A nanobody against a Sinorhizobium BON domain-containing protein

An aspartate stands on a helix of the target, a BON domain-containing protein from Sinorhizobium, with an arginine one turn away and isoleucines close by. Charged and oily side chains thus share one surface, offered here to a 120-residue nanobody. Every structure and every effect on binding described below comes from computer models, and none is measured.

The target, possibly one domain of the protein: MILVTHDPSRQNCQGSDSASLIASVRCAIASEVPFDVTNLSYRVLGDSIVIEGNVVKRSDAELIHRIAEDIAGQGRVIMRVGGINH

The starting nanobody: QVQLQESGGGLVQPGGSLRLSCAASGSGFNIITMGWYRQAPGKQREQVATILRSGNAYYADSVKGRFTISRDNAKNTVYLQMNSLKPEDTAVYYCNALSRDSGGRVDYSWGQGTQVTVSS

The predicted pose of the binder on its target:
Amino acid sequence: MILVTHDPSRQNCQGSDSASLIASVRCAIASEVPFDVTNLSYRVLGDSIVIEGNVVKRSDAELIHRIAEDIAGQGRVIMRVGGINH
Amino acid sequence: QVQLQESGGGLVQPGGSLRLSCAASGSGFNIITMGWYRQAPGKQREQVATILRSGNAYYADSVKGRFTISRDNAKNTVYLQMNSLKPEDTAVYYCNALSRDSGGRVDYSWGQGTQVTVSS
Repeated sequence: MILVTHDPSRQNCQGSDSASLIASVRCAIASEVPFDVTNLSYRVLGDSIVIEGNVVKRSDAELIHRIAEDIAGQGRVIMRVGGINH
Repeated sequence: QVQLQESGGGLVQPGGSLRLSCAASGSGFNIITMGWYRQAPGKQREQVATILRSGNAYYADSVKGRFTISRDNAKNTVYLQMNSLKPEDTAVYYCNALSRDSGGRVDYSWGQGTQVTVSS
């Protein structure tokens, strides 16, 4: 029922407009992945969200992408992430 | 690998309530998100609600304040409490889950659907 916990950095994890959408995607990723994603950046490009940064494993990047699409919609997430380990 | 089974649909009068359940079964996976979509005759399937493992929930605007999603992580079961039902809520409701296996493969699974009919 309560959609936002008492963590102030995550209180706007809901909504469907652009700013609320970024907050929701960022909060969902931060809550659900078992690795550090604080270095990722998020911006709106048209009706899509662009996620940029570095992610060590390809499977971690796929998890981020799927969580983001569950919230933003299929085809509305653009991943521009690079890896440190090839 | 993840199998989803919905239950709890039925016929209800406007203003009534129903509670849907969806149990995930199988082995070798961790459920990341669970949720509900619906499809009315002649319309595209639409998201209704999604819940993260943390308990954070997201809703379509058309159901906010009337529907509540919850999950029991120990049972891998998601619930949708639907209150103040309207004829426009009539649809087949589908459970879904996003999962990750031990090798890191991500998979998206769907249930078979359960009919909800709101009619006098």

Residues are numbered sequentially along each chain, without an antibody scheme. All mutations are in the binder, whose recognition loops are CDR1, CDR2 and CDR3. Each trial modifies the working design, the best so far, and is compared with it. Initially this is the starting nanobody, which the modelling cannot place reliably on the target.

In trial 1, p.Arg100Ser + p.Tyr108Phe renders the binder less potent in predicted binding. CDR3 loses a positive charge and a phenolic hydroxyl. Neither version docks convincingly, so no contact accounts for the difference.

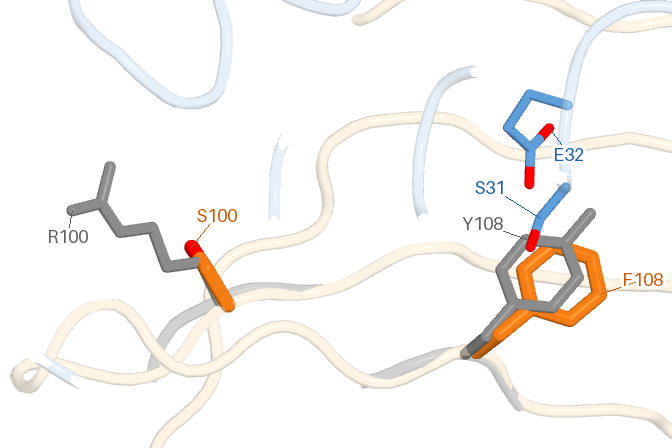
p.Arg100Ser + p.Tyr108Phe with target Ser31 and Glu32, the old binder overlaid on the new pose; in the close-ups, old side chains are gray, new ones orange and target residues blue. Here and below, any dashes link polar atoms that lie close in one sampled model; some don't hold up in repeat predictions, and the text doesn't count them.

The p.Arg100Met + p.Tyr108Asn mutant of trial 2 should bind less avidly than the working design. The same CDR3 positions receive an uncharged, flexible chain and a small amide, and the binder's placement stays uncertain.

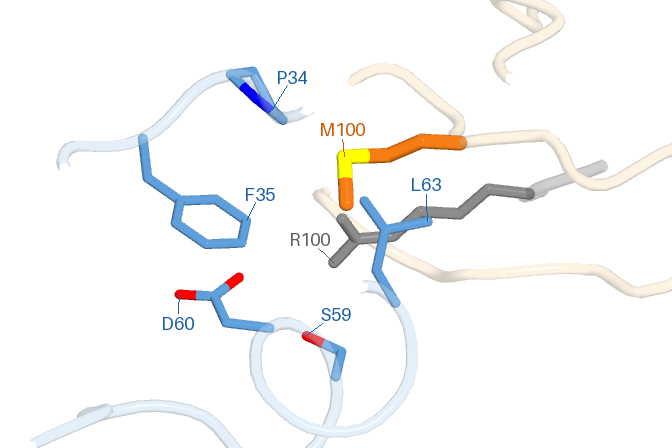
p.Arg100Met with target Pro34, Phe35, Ser59, Asp60 and Leu63.

Carrying p.Thr50Glu + p.Arg53His + p.Tyr58Leu in trial 3, the binder forms a weaker predicted interaction. CDR2 becomes more acidic and gives up its ring at position 58. Without a dependable pose, the cause is unknown.

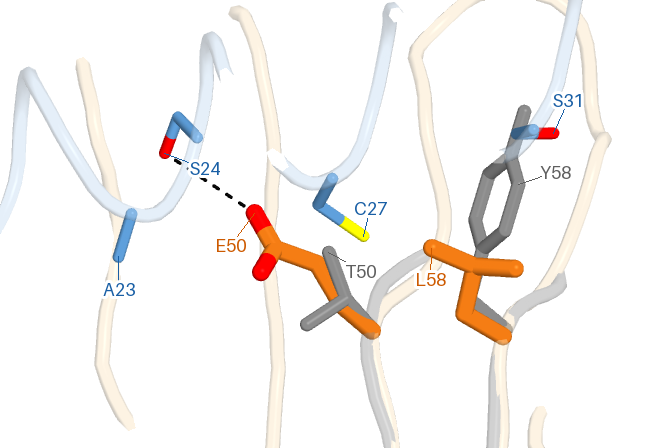
p.Thr50Glu + p.Tyr58Leu with target Ala23, Ser24, Cys27 and Ser31.

The p.Ile32Leu + p.Arg53Phe + p.Arg100Gly mutant of trial 4 looks like a step backward in the modelling. It shifts a side-chain branch in CDR1 and strips an arginine from each of the other loops, yet finds no settled position.

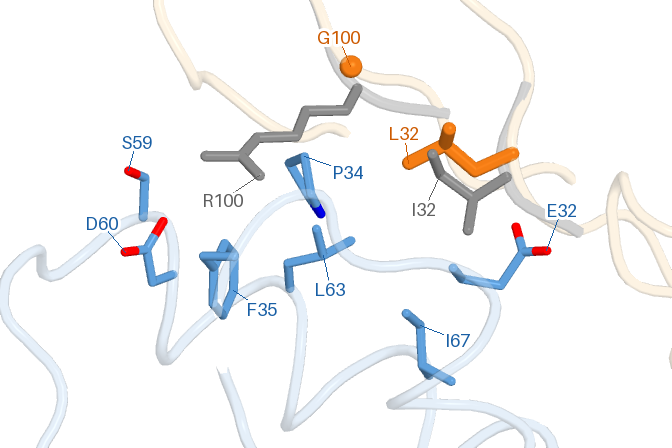
p.Ile32Leu + p.Arg100Gly with target Glu32, Asp60, Leu63 and Ile67.

In trial 5, p.Leu52Tyr + p.Ser54Leu + p.Val106Lys lowers the binder's predicted potency. CDR2 gains bulk and CDR3 a positive charge, but no trustworthy interface emerges to explain the loss.

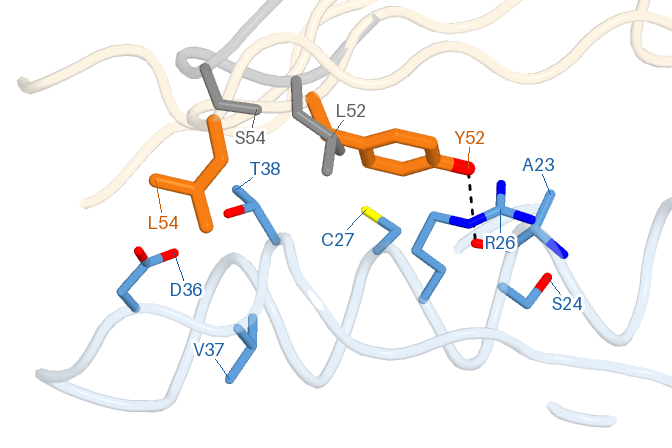
p.Leu52Tyr + p.Ser54Leu with target Ser24, Arg26, Cys27 and Asp36.

The p.Ile32Leu + p.Leu98Pro + p.Gly104Asp mutant of trial 6 is expected to bind less avidly. Alongside the conservative CDR1 change, adding proline and removing glycine both restrict the backbone of CDR3. Whether that matters is unclear, as the pose remains unresolved.

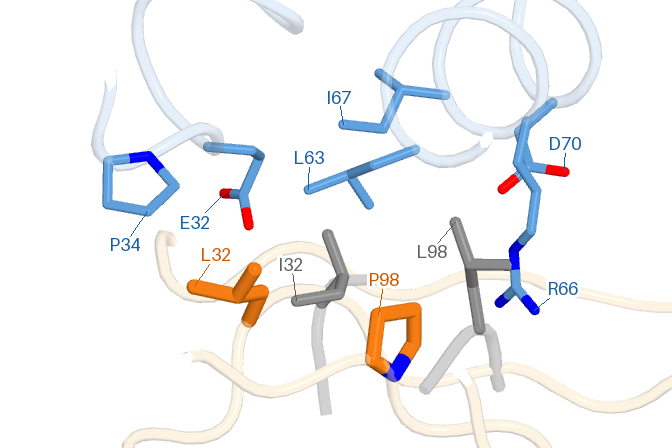
p.Ile32Leu + p.Leu98Pro with target Leu63, Arg66, Ile67 and Asp70.

With p.Ile32Arg + p.Gly55Asp in trial 7, the computed interaction is weaker than that of the working design. Charges replace a hydrophobic CDR1 residue and a CDR2 glycine, and neither has an identifiable partner.

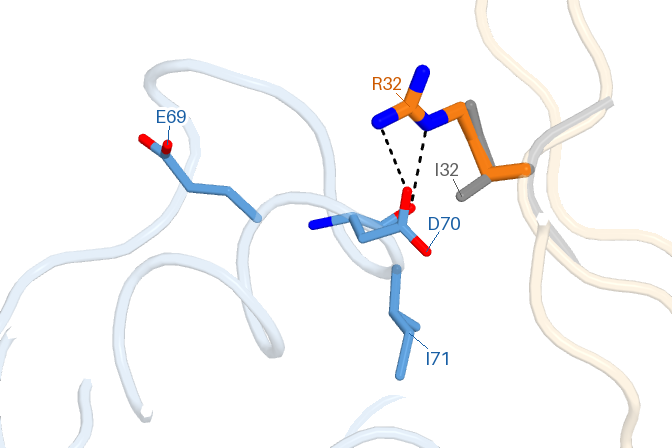
p.Ile32Arg with target Glu69, Asp70 and Ile71.

Trial 8, p.Asn56His + p.Leu98Ile + p.Tyr108Phe, looks like a setback for predicted binding. These are modest changes of shape and polarity in CDR2 and CDR3, and they leave the docking ambiguous.

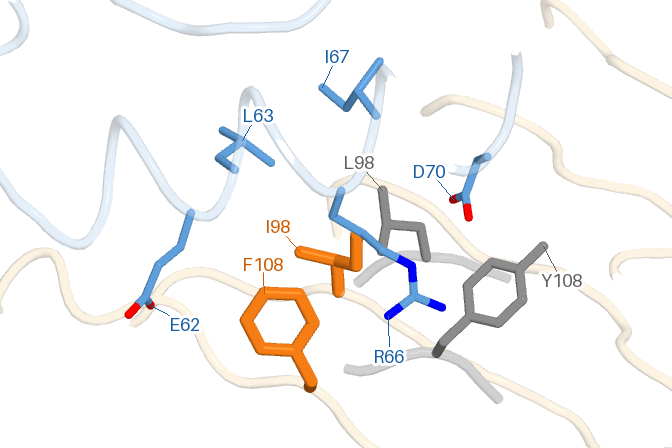
p.Leu98Ile + p.Tyr108Phe with target Leu63, Arg66, Ile67 and Asp70.

In trial 9, p.Thr50Asp + p.Tyr59Pro + p.Gly104Ala is predicted to make the binder less potent. CDR2 takes an acid and a proline, and CDR3 loses some backbone freedom. No reliable contacts explain the result, and the starting nanobody remains the working design.

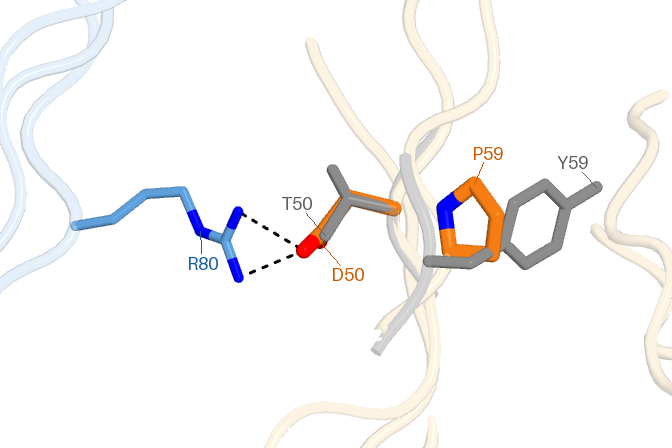
p.Thr50Asp + p.Tyr59Pro with target Arg80.

The p.Arg53His + p.Ser54Ala mutant of trial 10 should bind far more avidly, and it becomes the working design. The binder now has a defined pose, in which both new CDR2 residues make backbone hydrogen bonds with target Glu32. Since main-chain atoms are involved, the smaller side chains plausibly help by letting the loop sit closely against this helix. Neither mutation can be credited alone, and His53 also appears in the unsuccessful trial 3.

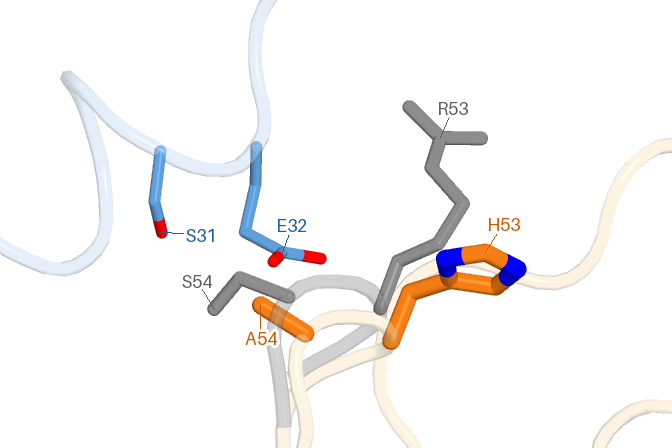
p.Arg53His + p.Ser54Ala with target Ser31 and Glu32.

Carrying p.Ala54Gly + p.Asp107Ser in trial 11, the binder forms a much weaker predicted interaction. Binder Ala54 has a backbone hydrogen bond with target Glu32, whereas glycine only grazes that residue. CDR3 position 107 has no lasting contact in either form. The alanine methyl may therefore steady the CDR2 backbone, although an indirect effect of losing Asp107 cannot be excluded.

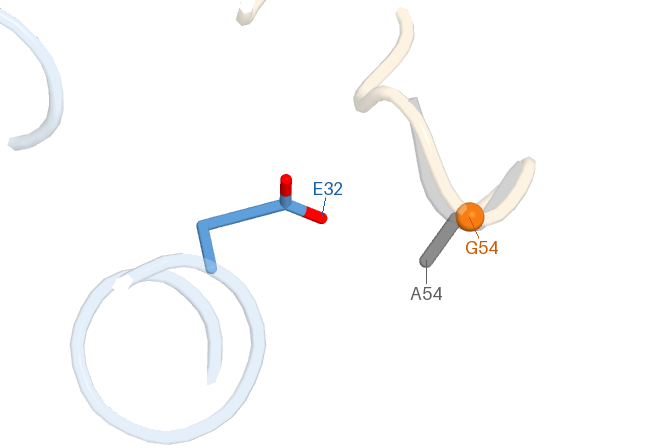
p.Ala54Gly with target Glu32.

The p.Ile32Arg + p.Leu52Asn + p.Arg100Asn mutant of trial 12 looks like a large step backward in predicted binding. In the working design, Ile32 in CDR1 rests on target Ile67, and Leu52 in CDR2 on target Ala28 and Glu32. Arg100 in CDR3 forms a salt bridge with target Asp60 and lies against target Leu63. The mutant has no credible pose, probably because it makes hydrophobic contacts polar while also removing a charge pair.

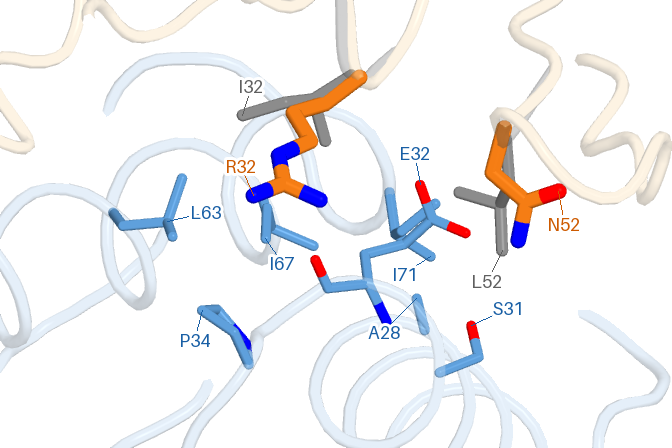
p.Ile32Arg + p.Leu52Asn with target Ala28, Glu32, Leu63 and Ile67.

In trial 13, p.Ile32Val + p.Ala54Pro + p.Gly104Lys renders the binder far less potent by prediction, and the pose again dissolves. Valine shortens the CDR1 side chain that reaches target Ile67. Proline lacks an amide hydrogen and could disrupt the backbone bonding to target Glu32. Lysine adds bulk where the CDR3 glycine brushes target Ser59. Any of these could be responsible.

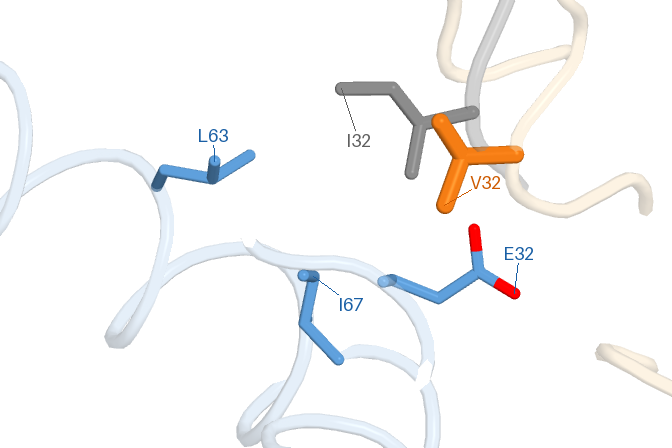
p.Ile32Val with target Glu32, Leu63 and Ile67.

The p.Thr50Val + p.Asn56Lys + p.Tyr58Phe mutant of trial 14 is expected to bind more avidly, and all three CDR2 mutations are carried forward. Binder Thr50 only skims target Asp70 and Ile71, while valine, similar in shape but nonpolar, packs against Asp70. Lys56 lightly touches target Cys13 and Cys27, where asparagine has no persistent contact. Phe58 keeps the tyrosine's contacts with target Ser24 and Ile71. Shedding hydroxyls may lower the cost of burying this face of the binder, though the contributions are not separated.

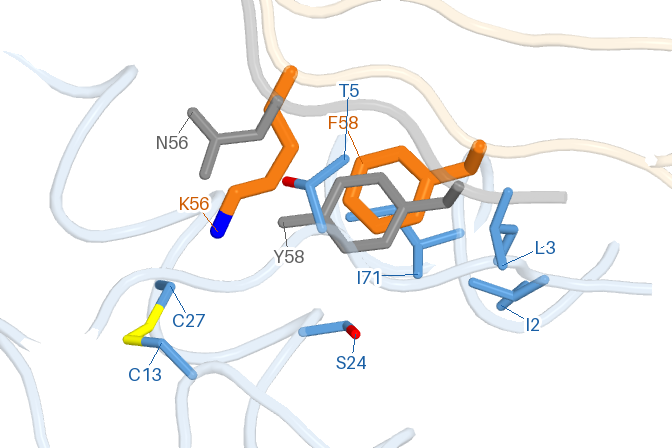
p.Asn56Lys + p.Tyr58Phe with target Cys13, Ser24, Cys27 and Ile71.

With p.Phe58Tyr + p.Leu98Phe + p.Arg100Val in trial 15, the modelled interaction is far weaker, and no firm pose survives. Tyrosine at binder position 58 is compatible with docking in trial 10, so suspicion falls more on CDR3. There a rigid ring replaces the leucine that lies against target Arg66, and valine cannot renew the salt bridge with target Asp60.

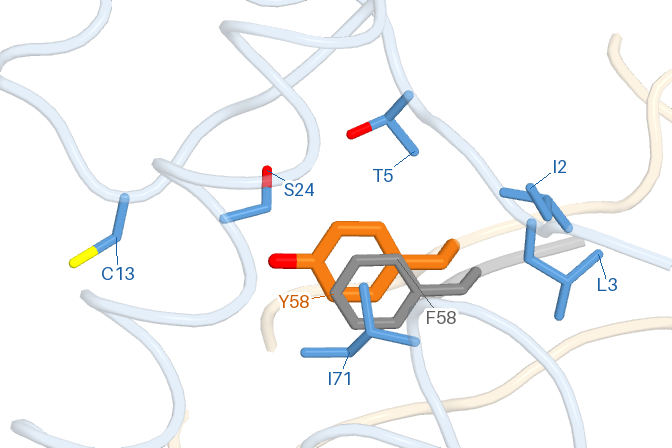
p.Phe58Tyr with target Thr5, Cys13, Ser24 and Ile71.

The p.Ile32Phe + p.Lys56Asn + p.Tyr108Arg mutant of trial 16 looks like an improvement in predicted binding and becomes the working design. In CDR3, Tyr108 packs against target Arg66 and Asp70, hydrogen-bonding to the backbone of the former and to the latter. Arginine gives up that packing but keeps the backbone bond and forms a salt bridge with Asp70, a natural partner for its positive charge. In CDR1, position 32 moves from target Ile67 to Leu63, and in CDR2 the restored Asn56 settles against target Cys13.

Neighbouring contacts adjust as well. Binder Leu98 gains packing on target Leu63 and Ile67, binder Thr33 gains it on target Asp70, and binder Arg100 leaves Leu63. The benefit may come from both the new charge pair and a better-filled hydrophobic patch.

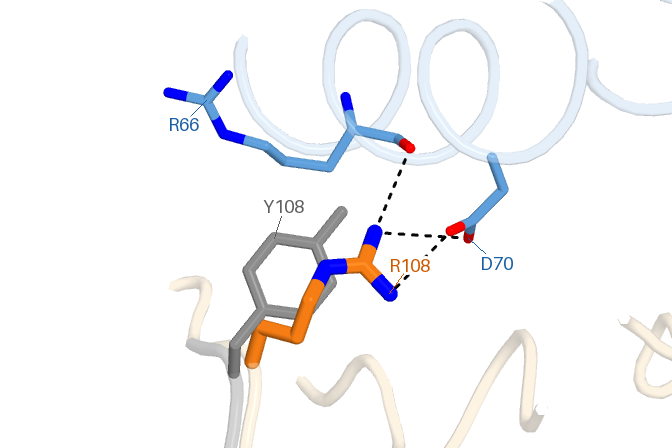
p.Tyr108Arg with target Arg66 and Asp70.

In trial 17, p.Phe32Gln + p.Phe58Ile + p.Tyr59Asp renders the binder far less potent in the prediction. Glutamine in CDR1 only grazes target Glu32 and Leu63, where phenylalanine packs on Leu63. In CDR2, Phe58 by now spans target Thr5 and Ile71, but isoleucine reaches only Ile71, and Asp59 loses the tyrosine's faint contact with target Leu3 and Val4. The pose shifts: binder Arg100 returns to target Leu63, while binder Thr33, Asn56 and Leu98 lose their packing on target Asp70, Cys13 and Leu63, respectively. The aromatic rings probably help seat the whole interface.

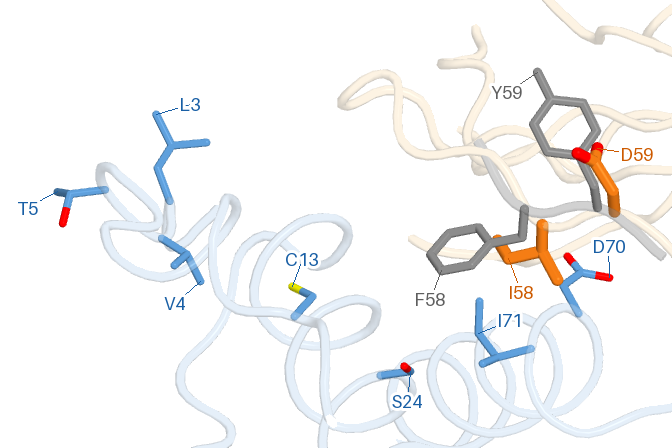
p.Phe58Ile + p.Tyr59Asp with target Leu3, Val4, Thr5 and Ile71.

The best design overall is that of trial 16, carrying p.Ile32Phe + p.Thr50Val + p.Arg53His + p.Ser54Ala + p.Tyr58Phe + p.Tyr108Arg. Its interface is modelled with confidence, and its predicted binding is far better than that of the starting nanobody.

Its sequence: QVQLQESGGGLVQPGGSLRLSCAASGSGFNIFTMGWYRQAPGKQREQVAVILHAGNAFYADSVKGRFTISRDNAKNTVYLQMNSLKPEDTAVYYCNALSRDSGGRVDRSWGQGTQVTVSS

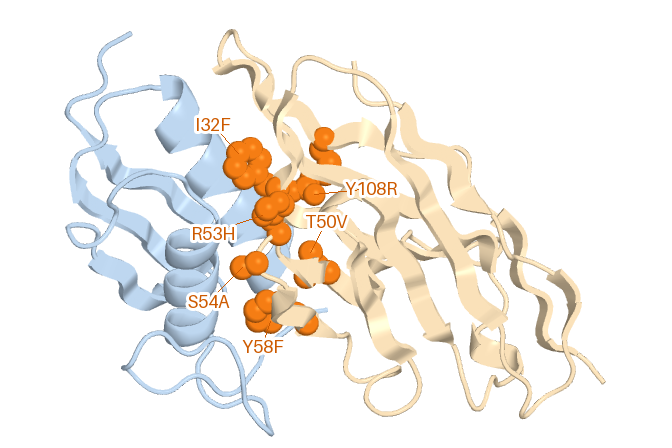
The whole final complex, with the target pale blue, the binder pale orange and the side chains that differ from the start as orange spheres.

The predictions favor a binder that covers the target's helical hydrophobic patch and pairs with the acids at either end. Binder Phe32, Leu98 and Val106 gather around target Leu63, with Leu98 extending to Arg66 and Ile67. Binder Arg100 pairs with target Asp60 and, like the backbone of binder Gly104, hydrogen-bonds to target Ser59. Binder Arg108 pairs with target Asp70, which also engages binder Thr33, Val50 and framework Gln47. In CDR2, the models favor histidine at 53 and alanine at 54 for backbone bonding to target Glu32, leucine at 52 against target Ala28, and phenylalanine at 58 across target Thr5 and Ile71.

The changes to avoid, on these predictions, are loss of binder Arg100, an acid at 50, glycine or proline at 54, polar residues at 32 or 52, and loss of the ring at 58. Each was tried only alongside other mutations, so these preferences are inferences about combinations.